# A nanobody against a Sphingobium Rha family protein

The target was a phage regulatory Rha family protein from an unclassified Sphingobium: MPDTATLPTIWLDSRELAQRFGRRHHNLLKSIDQLLAQCPAAADHVKYSTYPAIAGLGGTRHVRHALVDRIGFTLLAITLGTTQRDIVFDLLMAFEATANPN

The starting nanobody was: EVQLVESGGGLVQAGGSLRLSCAASGFTVSPEISTWYRQAPGKEREWVAAIYSGGSIDYADSVKGRFTISRDNSKNTVYLQMNSLKPEDTAVYYCNVERYLSFGILAEYWGQGTQVTVSS

Predicted starting complex, target first:
């Protein structure tokens, strides 16, 4: 029986989070920054990175985004103070879909 | 089901060469980033080289000019060609793959590692 399947760590992208919660991406990033300032231990559950975006000069610019794992997302949802429970539930289930294959 | 398996490690004399492979199966979408890391005993894990889905490549300064990362999409495999090996290259080498399962959901996979030992 194959026990060698590689299980991933699931990260949710701040761009998707911003869209789902109806917030500007820049403002969602500020909420993540605020979370880390208030709870430095959460840093292990947030990744900052960049993605290429088309610049007005025809070149590529790198724009900031963040990724959160399950704990980071949970703390972010608390920080946002959202009452959109269906959205929070759906996003939490994204972490479960790959944790329970089959 | 997803599997990510490194191979190609071993014992080699200084100045020698090895080619590491990271074979992925069960993926339906190509990885956004494939990365090699290494970790020597008692040291923190160190980034080595990355290849992006758009084809751009980046190397750590300590391996630039000696190591070459490449990808064979038909085999869903990423390679690290290591030439002019030095004892300080001794480490467990890990393949790391990040891919979007859908927009906004990133899966990060780690291989189990392959040992590279460079003797003087």
């Amino acid at each position: 029986m194959p026990d060698t399947a590689t299980l991933p760590t699931i990260w949710l992208d701040s761009r998707e989070l911003a869209q789902r919660f109806g917030r500007r991406h820049h403002n969602l990033l500020k909420s993540i920054d605020q979370l880390l300032a208030q709870c430095p231990a959460a840093a292990d559950h947030v990744k900052y990175s960049t993605y290429p975006a088309i610049a007005g000069l025809g070149g590529t610019r790198h724009v900031r985004h963040a990724l959160v794992d399950r704990i980071g997302f949970t703390l972010l949802a608390i920080t946002l103070g959202t009452t959109q429970r269906d959205i929070v539930f759906d996003l939490l289930m994204a972490f479960e879909a790959t944790a329970n294959p089959n | 089901e997803v599997q990510l398996v490194e191979s190609g490690g071993g014992l080699v004399q200084a100045g020698g060469s090895l080619r590491l492979s990271c074979a992925a199966s069960g993926f339906t979408v190509s990885p956004e980033i494939s990365t090699w890391y290494r970790q020597a005993p008692g040291k923190e894990r160190e980034w080595v080289a990355a290849i992006y889905s758009g084809g751009s490549i980046d190397y750590a300064d300590s391996v630039k000019g000696r190591f070459t990362i490449s990808r064979d999409n038909s085999k869903n495999t990423v390679y690290l060609q290591m030439n002019s090996l030095k004892p300080e290259d001794t480490a467990v080498y890990y393949c790391n793959v990040e891919r979007y399962l859908s927009f906004g959901i990133l899966a990060e996979y780690w291989g189990q590692g392959t040992q590279v030992t460079v003797s003087s």

The binder's CDR3 lay along the target strand from Thr9 to Asp13, pairing backbone to backbone and reaching Lys47 on another strand. The binder's first few residues met the target's N-terminal loop. Numbering is sequential along each chain, with no antibody scheme. Every structure and binding effect here was computed, and none was measured.

## CDR3 and its surroundings

The first variant changed binder Phe103 to Leu and Ile105 to Phe. The old side chains had rested on target Glu16 and Leu12, respectively. The pair yielded a binder predicted to grip more firmly, and this became the parent sequence. Leu103 only grazed the target, but Phe105 reached target Ile10, Leu12, Ala94 and Phe95. The larger ring probably filled this hydrophobic patch between strand and helix better, although neither change was tested alone.

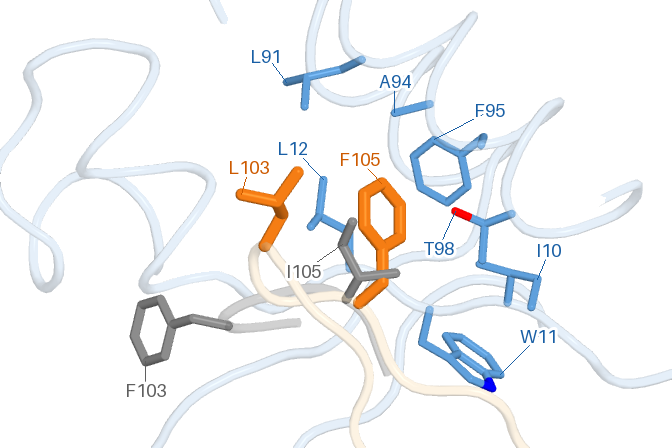
Ile105 to Phe and Phe103 to Leu near target Ile10, Leu12, Ala94 and Phe95, with old side chains gray, new ones orange and target residues blue. These views use one predicted model apiece and draw its polar contacts as dashes; the text counts only contacts that most of the models share.

Next, binder Tyr52 in CDR2 went to Phe and Leu106 to Ile. Tyr52 had no steady contact, while Leu106 packed against target Trp11 and bonded to its backbone. The modelled hold stayed about as it was, and the parent sequence stood. Phe52 touched target Pro52, and Ile106 kept the backbone bond while shifting its packing to target Leu67, apparently an even trade.

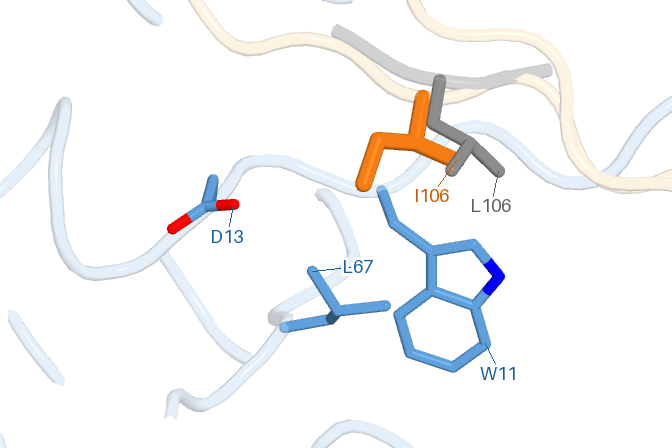
Leu106 to Ile beside target Trp11, Asp13 and Leu67.

Binder Gly104, backbone-bonded to target Asp13, was changed to Glu, and Tyr109, lying on target Thr6 and Pro8, to Asn. Against the parent sequence, predicted binding was far worse. Glu104 kept the backbone bond and gained a salt bridge to target Arg20, and Asn109 bonded to the backbone of target Thr6. However, binder Val2, Gln3 and Leu4 lost their contacts with the target's N-terminal loop, which the tyrosine ring may have helped position.

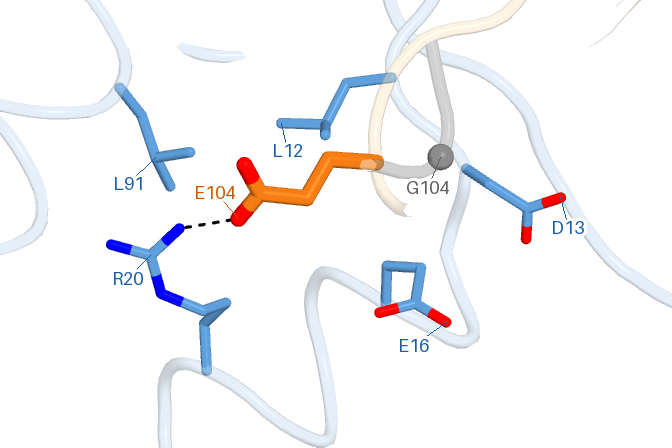
Gly104 to Glu near target Asp13, Glu16 and Arg20.

Binder Arg99, which had no steady contact, was changed to Ile. This seemed to do little for predicted binding and was not kept here. Ile99 made no steady contact either. Elsewhere, gains at target Arg15, Pro52 and Leu67 may have offset losses at target Thr4 and Thr6.

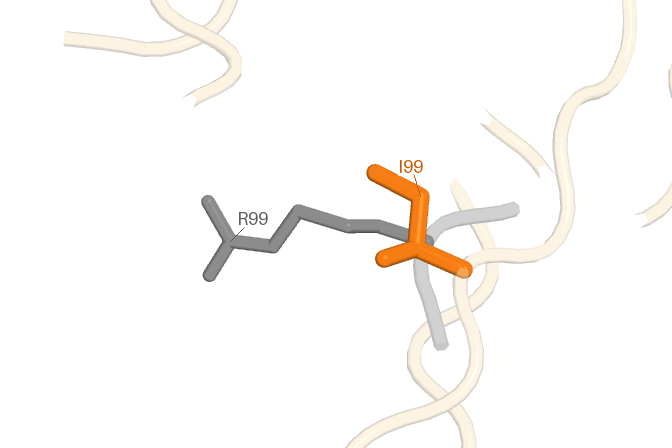
Arg99 to Ile, with no target residue close enough to draw.

## CDR2 and the CDR3 strand

Binder Gly54, without a steady contact, went to Asp, together with Leu106 to Ile at the backbone pairing with target Trp11. Predicted binding improved, and this variant became the parent sequence. Asp54 leaned on target Pro52, Ile106 packed against target Asp13 and Leu67, and binder Tyr52 now engaged target Thr50 and Pro52. Asp54 may have settled CDR2, and the β-branched isoleucine suits a strand, but their contributions were not separated.

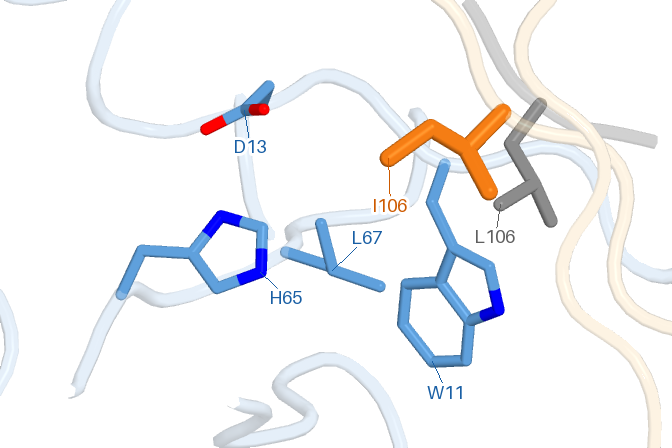
Leu106 to Ile among target Trp11, Asp13, His65 and Leu67.

The next variant changed binder Glu98 to Ser and Phe105 to Tyr. Glu98 had formed a salt bridge with target Lys47 and a hydrogen bond with Ser49, while Phe105 filled the hydrophobic patch, now including target Thr98. The prediction was a weaker interface, so the parent sequence stayed. Ser98 lost both interactions. Tyr105 bonded to the backbone of target Leu91 but left Ile10 and Thr98, and CDR2 lost contacts too. Either the missing charge or the added hydroxyl could have been responsible.

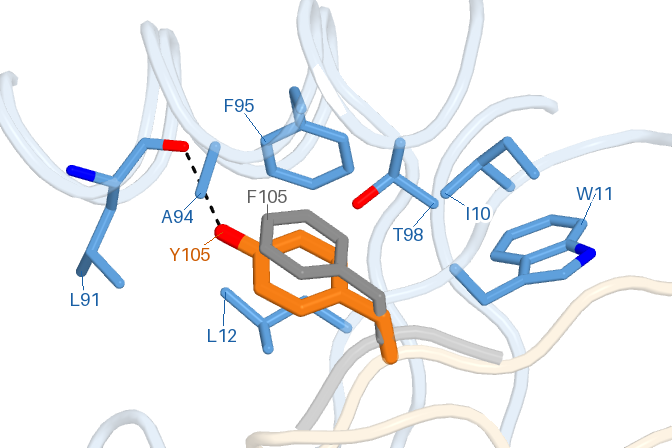
Phe105 to Tyr among target Ile10, Leu12, Leu91, Ala94 and Phe95.

Binder Tyr52 was then changed to Ser and Phe105 to Met. Besides its bond to target Thr50, the tyrosine had covered target Tyr51, Pro52 and His62, while Phe105 occupied its patch. The resulting binder was predicted to grip less firmly than the parent sequence. The pose shifted, binder Ser52, Asp54, Ser56 and Asp58 lost contact, and Met105 missed target Leu12 and Thr98. Removing both rings probably left too little surface to hold the loops in place.

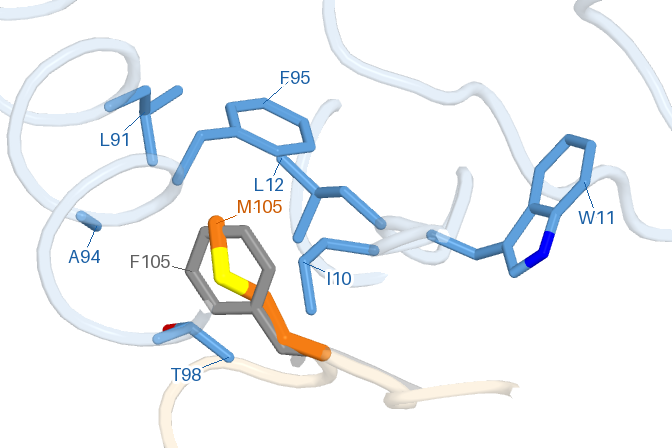
Phe105 to Met near target Ile10, Leu12, Ala94 and Phe95.

Binder Ser56, which touched target Thr60 and hydrogen-bonded to His62, went to Ala, and Tyr109, on target Thr6 and Pro8, went to Leu. This left the computed hold looser, and the pair was dropped. Ala56, lacking a hydroxyl, only brushed His62, while Leu109 traded Thr6 for target Leu7. The lost bond and the lost ring were both plausible causes.

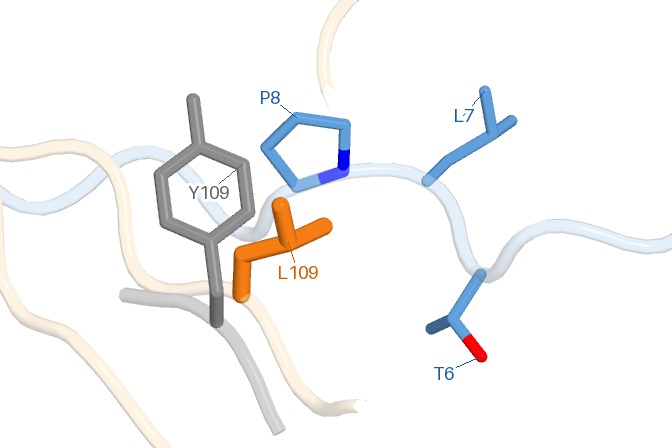
Tyr109 to Leu beside target Thr6, Leu7 and Pro8.

Binder Gly104, paired with target Asp13, was changed to Lys, and Glu108 to Trp. Glu108 had bonded to the backbone of target Thr9, packed and hydrogen-bonded with Trp11, and formed a salt bridge with Lys47. The variant was predicted to be far worse than the parent sequence. No reliable pose emerged, so its contacts could not be read. Bulk at both ends of the paired strand may have disrupted it.

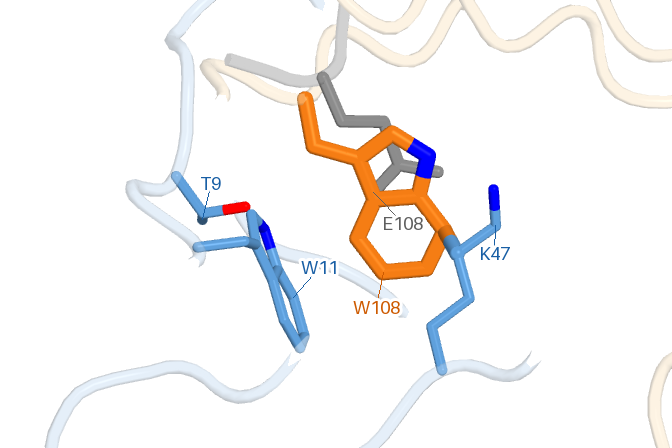
Glu108 to Trp near target Thr9, Trp11 and Lys47.

## Around the target's Thr50 and Pro52

Binder Tyr52, bonded to target Thr50 and packed around Pro52, was changed to Phe on its own. The change seemed to make no real difference to predicted binding and was not carried forward. Phe52 lost target Thr50 and Tyr51 but still lay against Pro52 and His62, suggesting that the hydroxyl was dispensable.

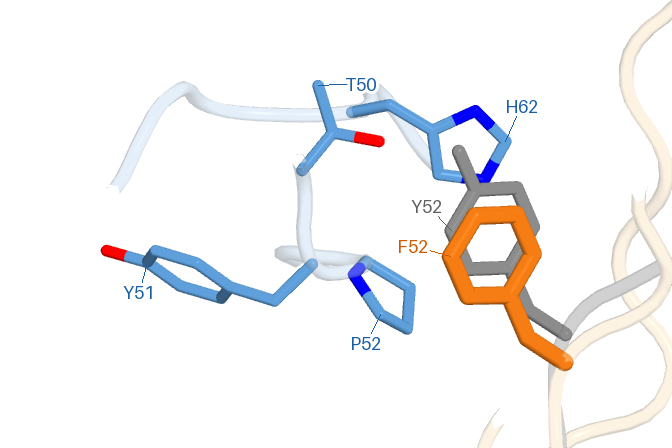
Tyr52 to Phe beside target Thr50, Tyr51, Pro52 and His62.

The same tyrosine then went to His, along with Ile33 to Leu in the binder's CDR1, where Ile33 had just grazed target Ser49 and Thr50. Predicted binding held steady, and the parent sequence remained. Leu33 was still marginal, and His52 packed against target Pro52 and His62 as Phe had. A smaller, more polar ring apparently sufficed.

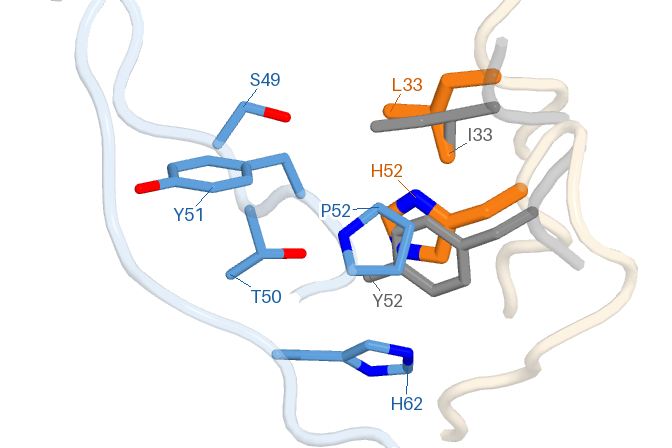
Tyr52 to His and Ile33 to Leu near target Ser49, Thr50, Pro52 and His62.

Binder Asp54, on target Pro52, was changed to Leu, and Ile106, on target Asp13 and Leu67, to Asn. The modelled interface was much weaker than that of the parent sequence. Leu54 made no steady contact, and CDR2 lost its hydrogen bonds to target Thr50 and His62. Asn106 kept only the backbone bond to target Trp11, probably because a polar amide suits the greasy Leu67 poorly. Either change could have dominated.

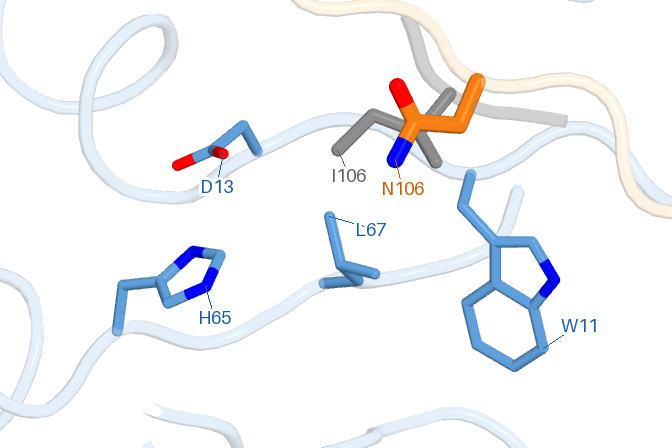
Ile106 to Asn near target Trp11, Asp13, His65 and Leu67.

## Around the target's Lys47 and the start of CDR3

Binder Tyr52 went to Asn, away from the ring that had covered target Pro52, and Glu108, the partner of target Trp11 and Lys47, went to Tyr. This gave a binder predicted to grip far less firmly, and it was discarded. Asn52 and its CDR2 neighbours lost contact. Tyr108 kept the backbone pairing and packed against target Trp11, Lys47 and Leu67, but lacked the side-chain hydrogen bond and salt bridge. The extra packing seemingly could not cover the losses in both loops.

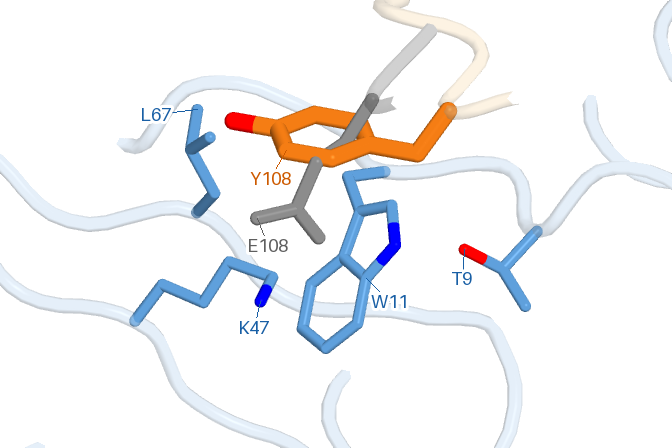
Glu108 to Tyr among target Thr9, Trp11, Lys47 and Leu67.

Binder Asn96, which only skimmed target Lys47, was changed to Thr. The predicted hold became looser, so Asn stayed. Thr96 had no steady contact, binder Glu98 lost its bond to target Ser49, and binder Tyr52 stopped packing on target Thr50. Asn96 may have supported these contacts indirectly, since its own explained little.

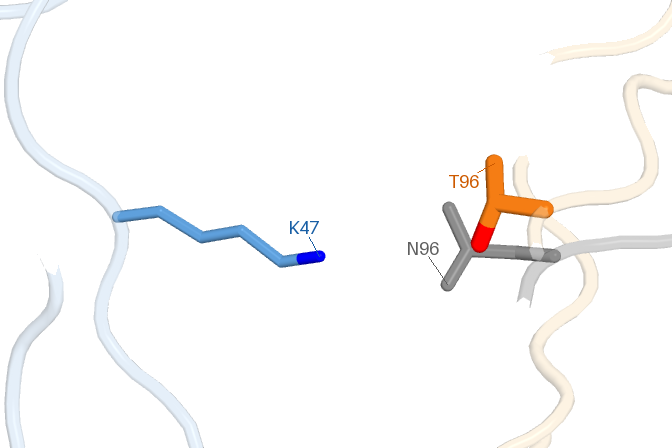
Asn96 to Thr near target Lys47.

Binder Phe105 in the hydrophobic patch was changed to Ala, and Glu108, bonded to target Trp11 and Lys47, to Val. Predicted binding came out worse than for the parent sequence. Ala105 hardly reached the patch. Val108 kept the backbone pairing and some packing but no side-chain bonds. Binder Tyr37 gained a hydrogen bond to target Lys47, apparently too little to compensate.

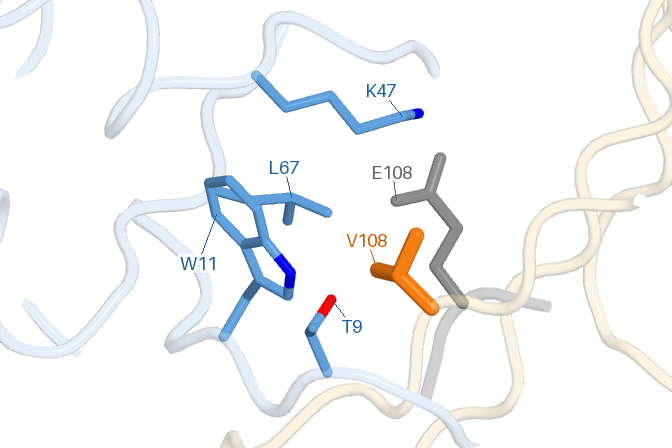
Glu108 to Val beside target Thr9, Trp11, Lys47 and Leu67.

Binder Arg99, still without a steady contact, was again changed to Ile, now alongside Asp54 and Ile106. The change seemed to help predicted binding and was kept. Ile99 still made no steady contact, so the contacts did not explain the gain. Isoleucine may have stiffened CDR3, but only usefully in this background, given its earlier neutral result.

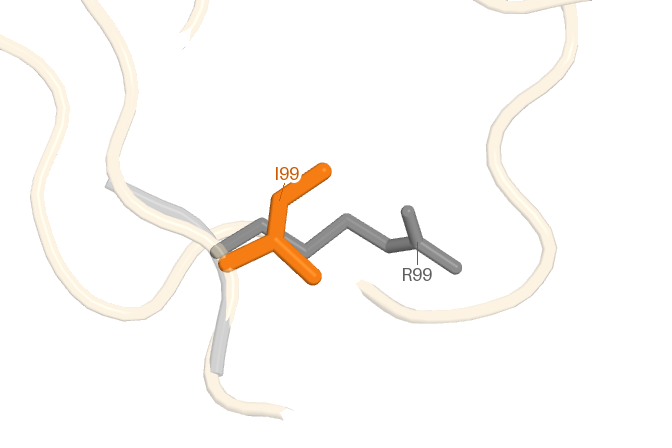
Arg99 to Ile, with no target residue near enough to be shown.

## The resulting interface

That variant was the best overall, carrying Gly54 to Asp, Arg99 to Ile, Phe103 to Leu, Ile105 to Phe and Leu106 to Ile. It was predicted to bind far better than the start, with a confidently modelled interface.

Its sequence was: EVQLVESGGGLVQAGGSLRLSCAASGFTVSPEISTWYRQAPGKEREWVAAIYSDGSIDYADSVKGRFTISRDNSKNTVYLQMNSLKPEDTAVYYCNVEIYLSLGFIAEYWGQGTQVTVSS

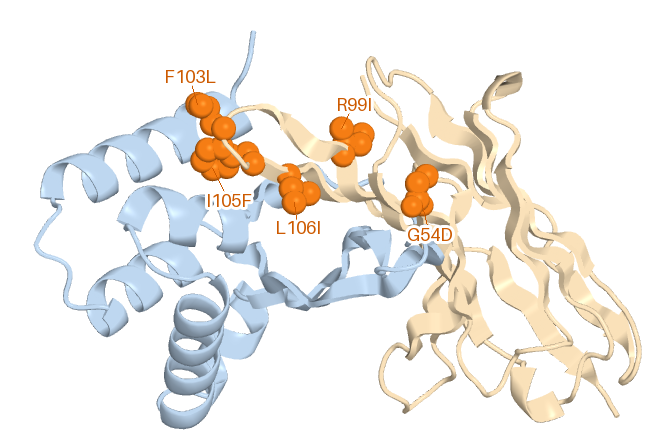
The final complex, with the target pale blue, the binder pale orange and the changed side chains as orange spheres.

The predictions favored a CDR3 whose backbone paired with target Asp13, Trp11 and Thr9 through binder positions 104, 106 and 108. Along that strand they favored Gly at 104, Phe at 105 for the patch around target Leu12 and Phe95, and a branched hydrophobic residue at 106. Glu at 98 and 108 met target Lys47, and Tyr109 covered target Pro8. In CDR2 they favored a ring at 52, whether Tyr, Phe or His, against target Pro52 and His62, supported by Asp54 and Ser56. Asn96 and, in this background, Ile99 were preferred despite little or no direct contact.

The predictions argued against long charged side chains at binder position 104, shrinking or hydroxylating Phe105, Asn at 106, Thr at 96, removing either glutamate, and losing the ring at 52 or 109. Except for Thr96, those warnings came from paired changes, so the blame on any one position remained an inference.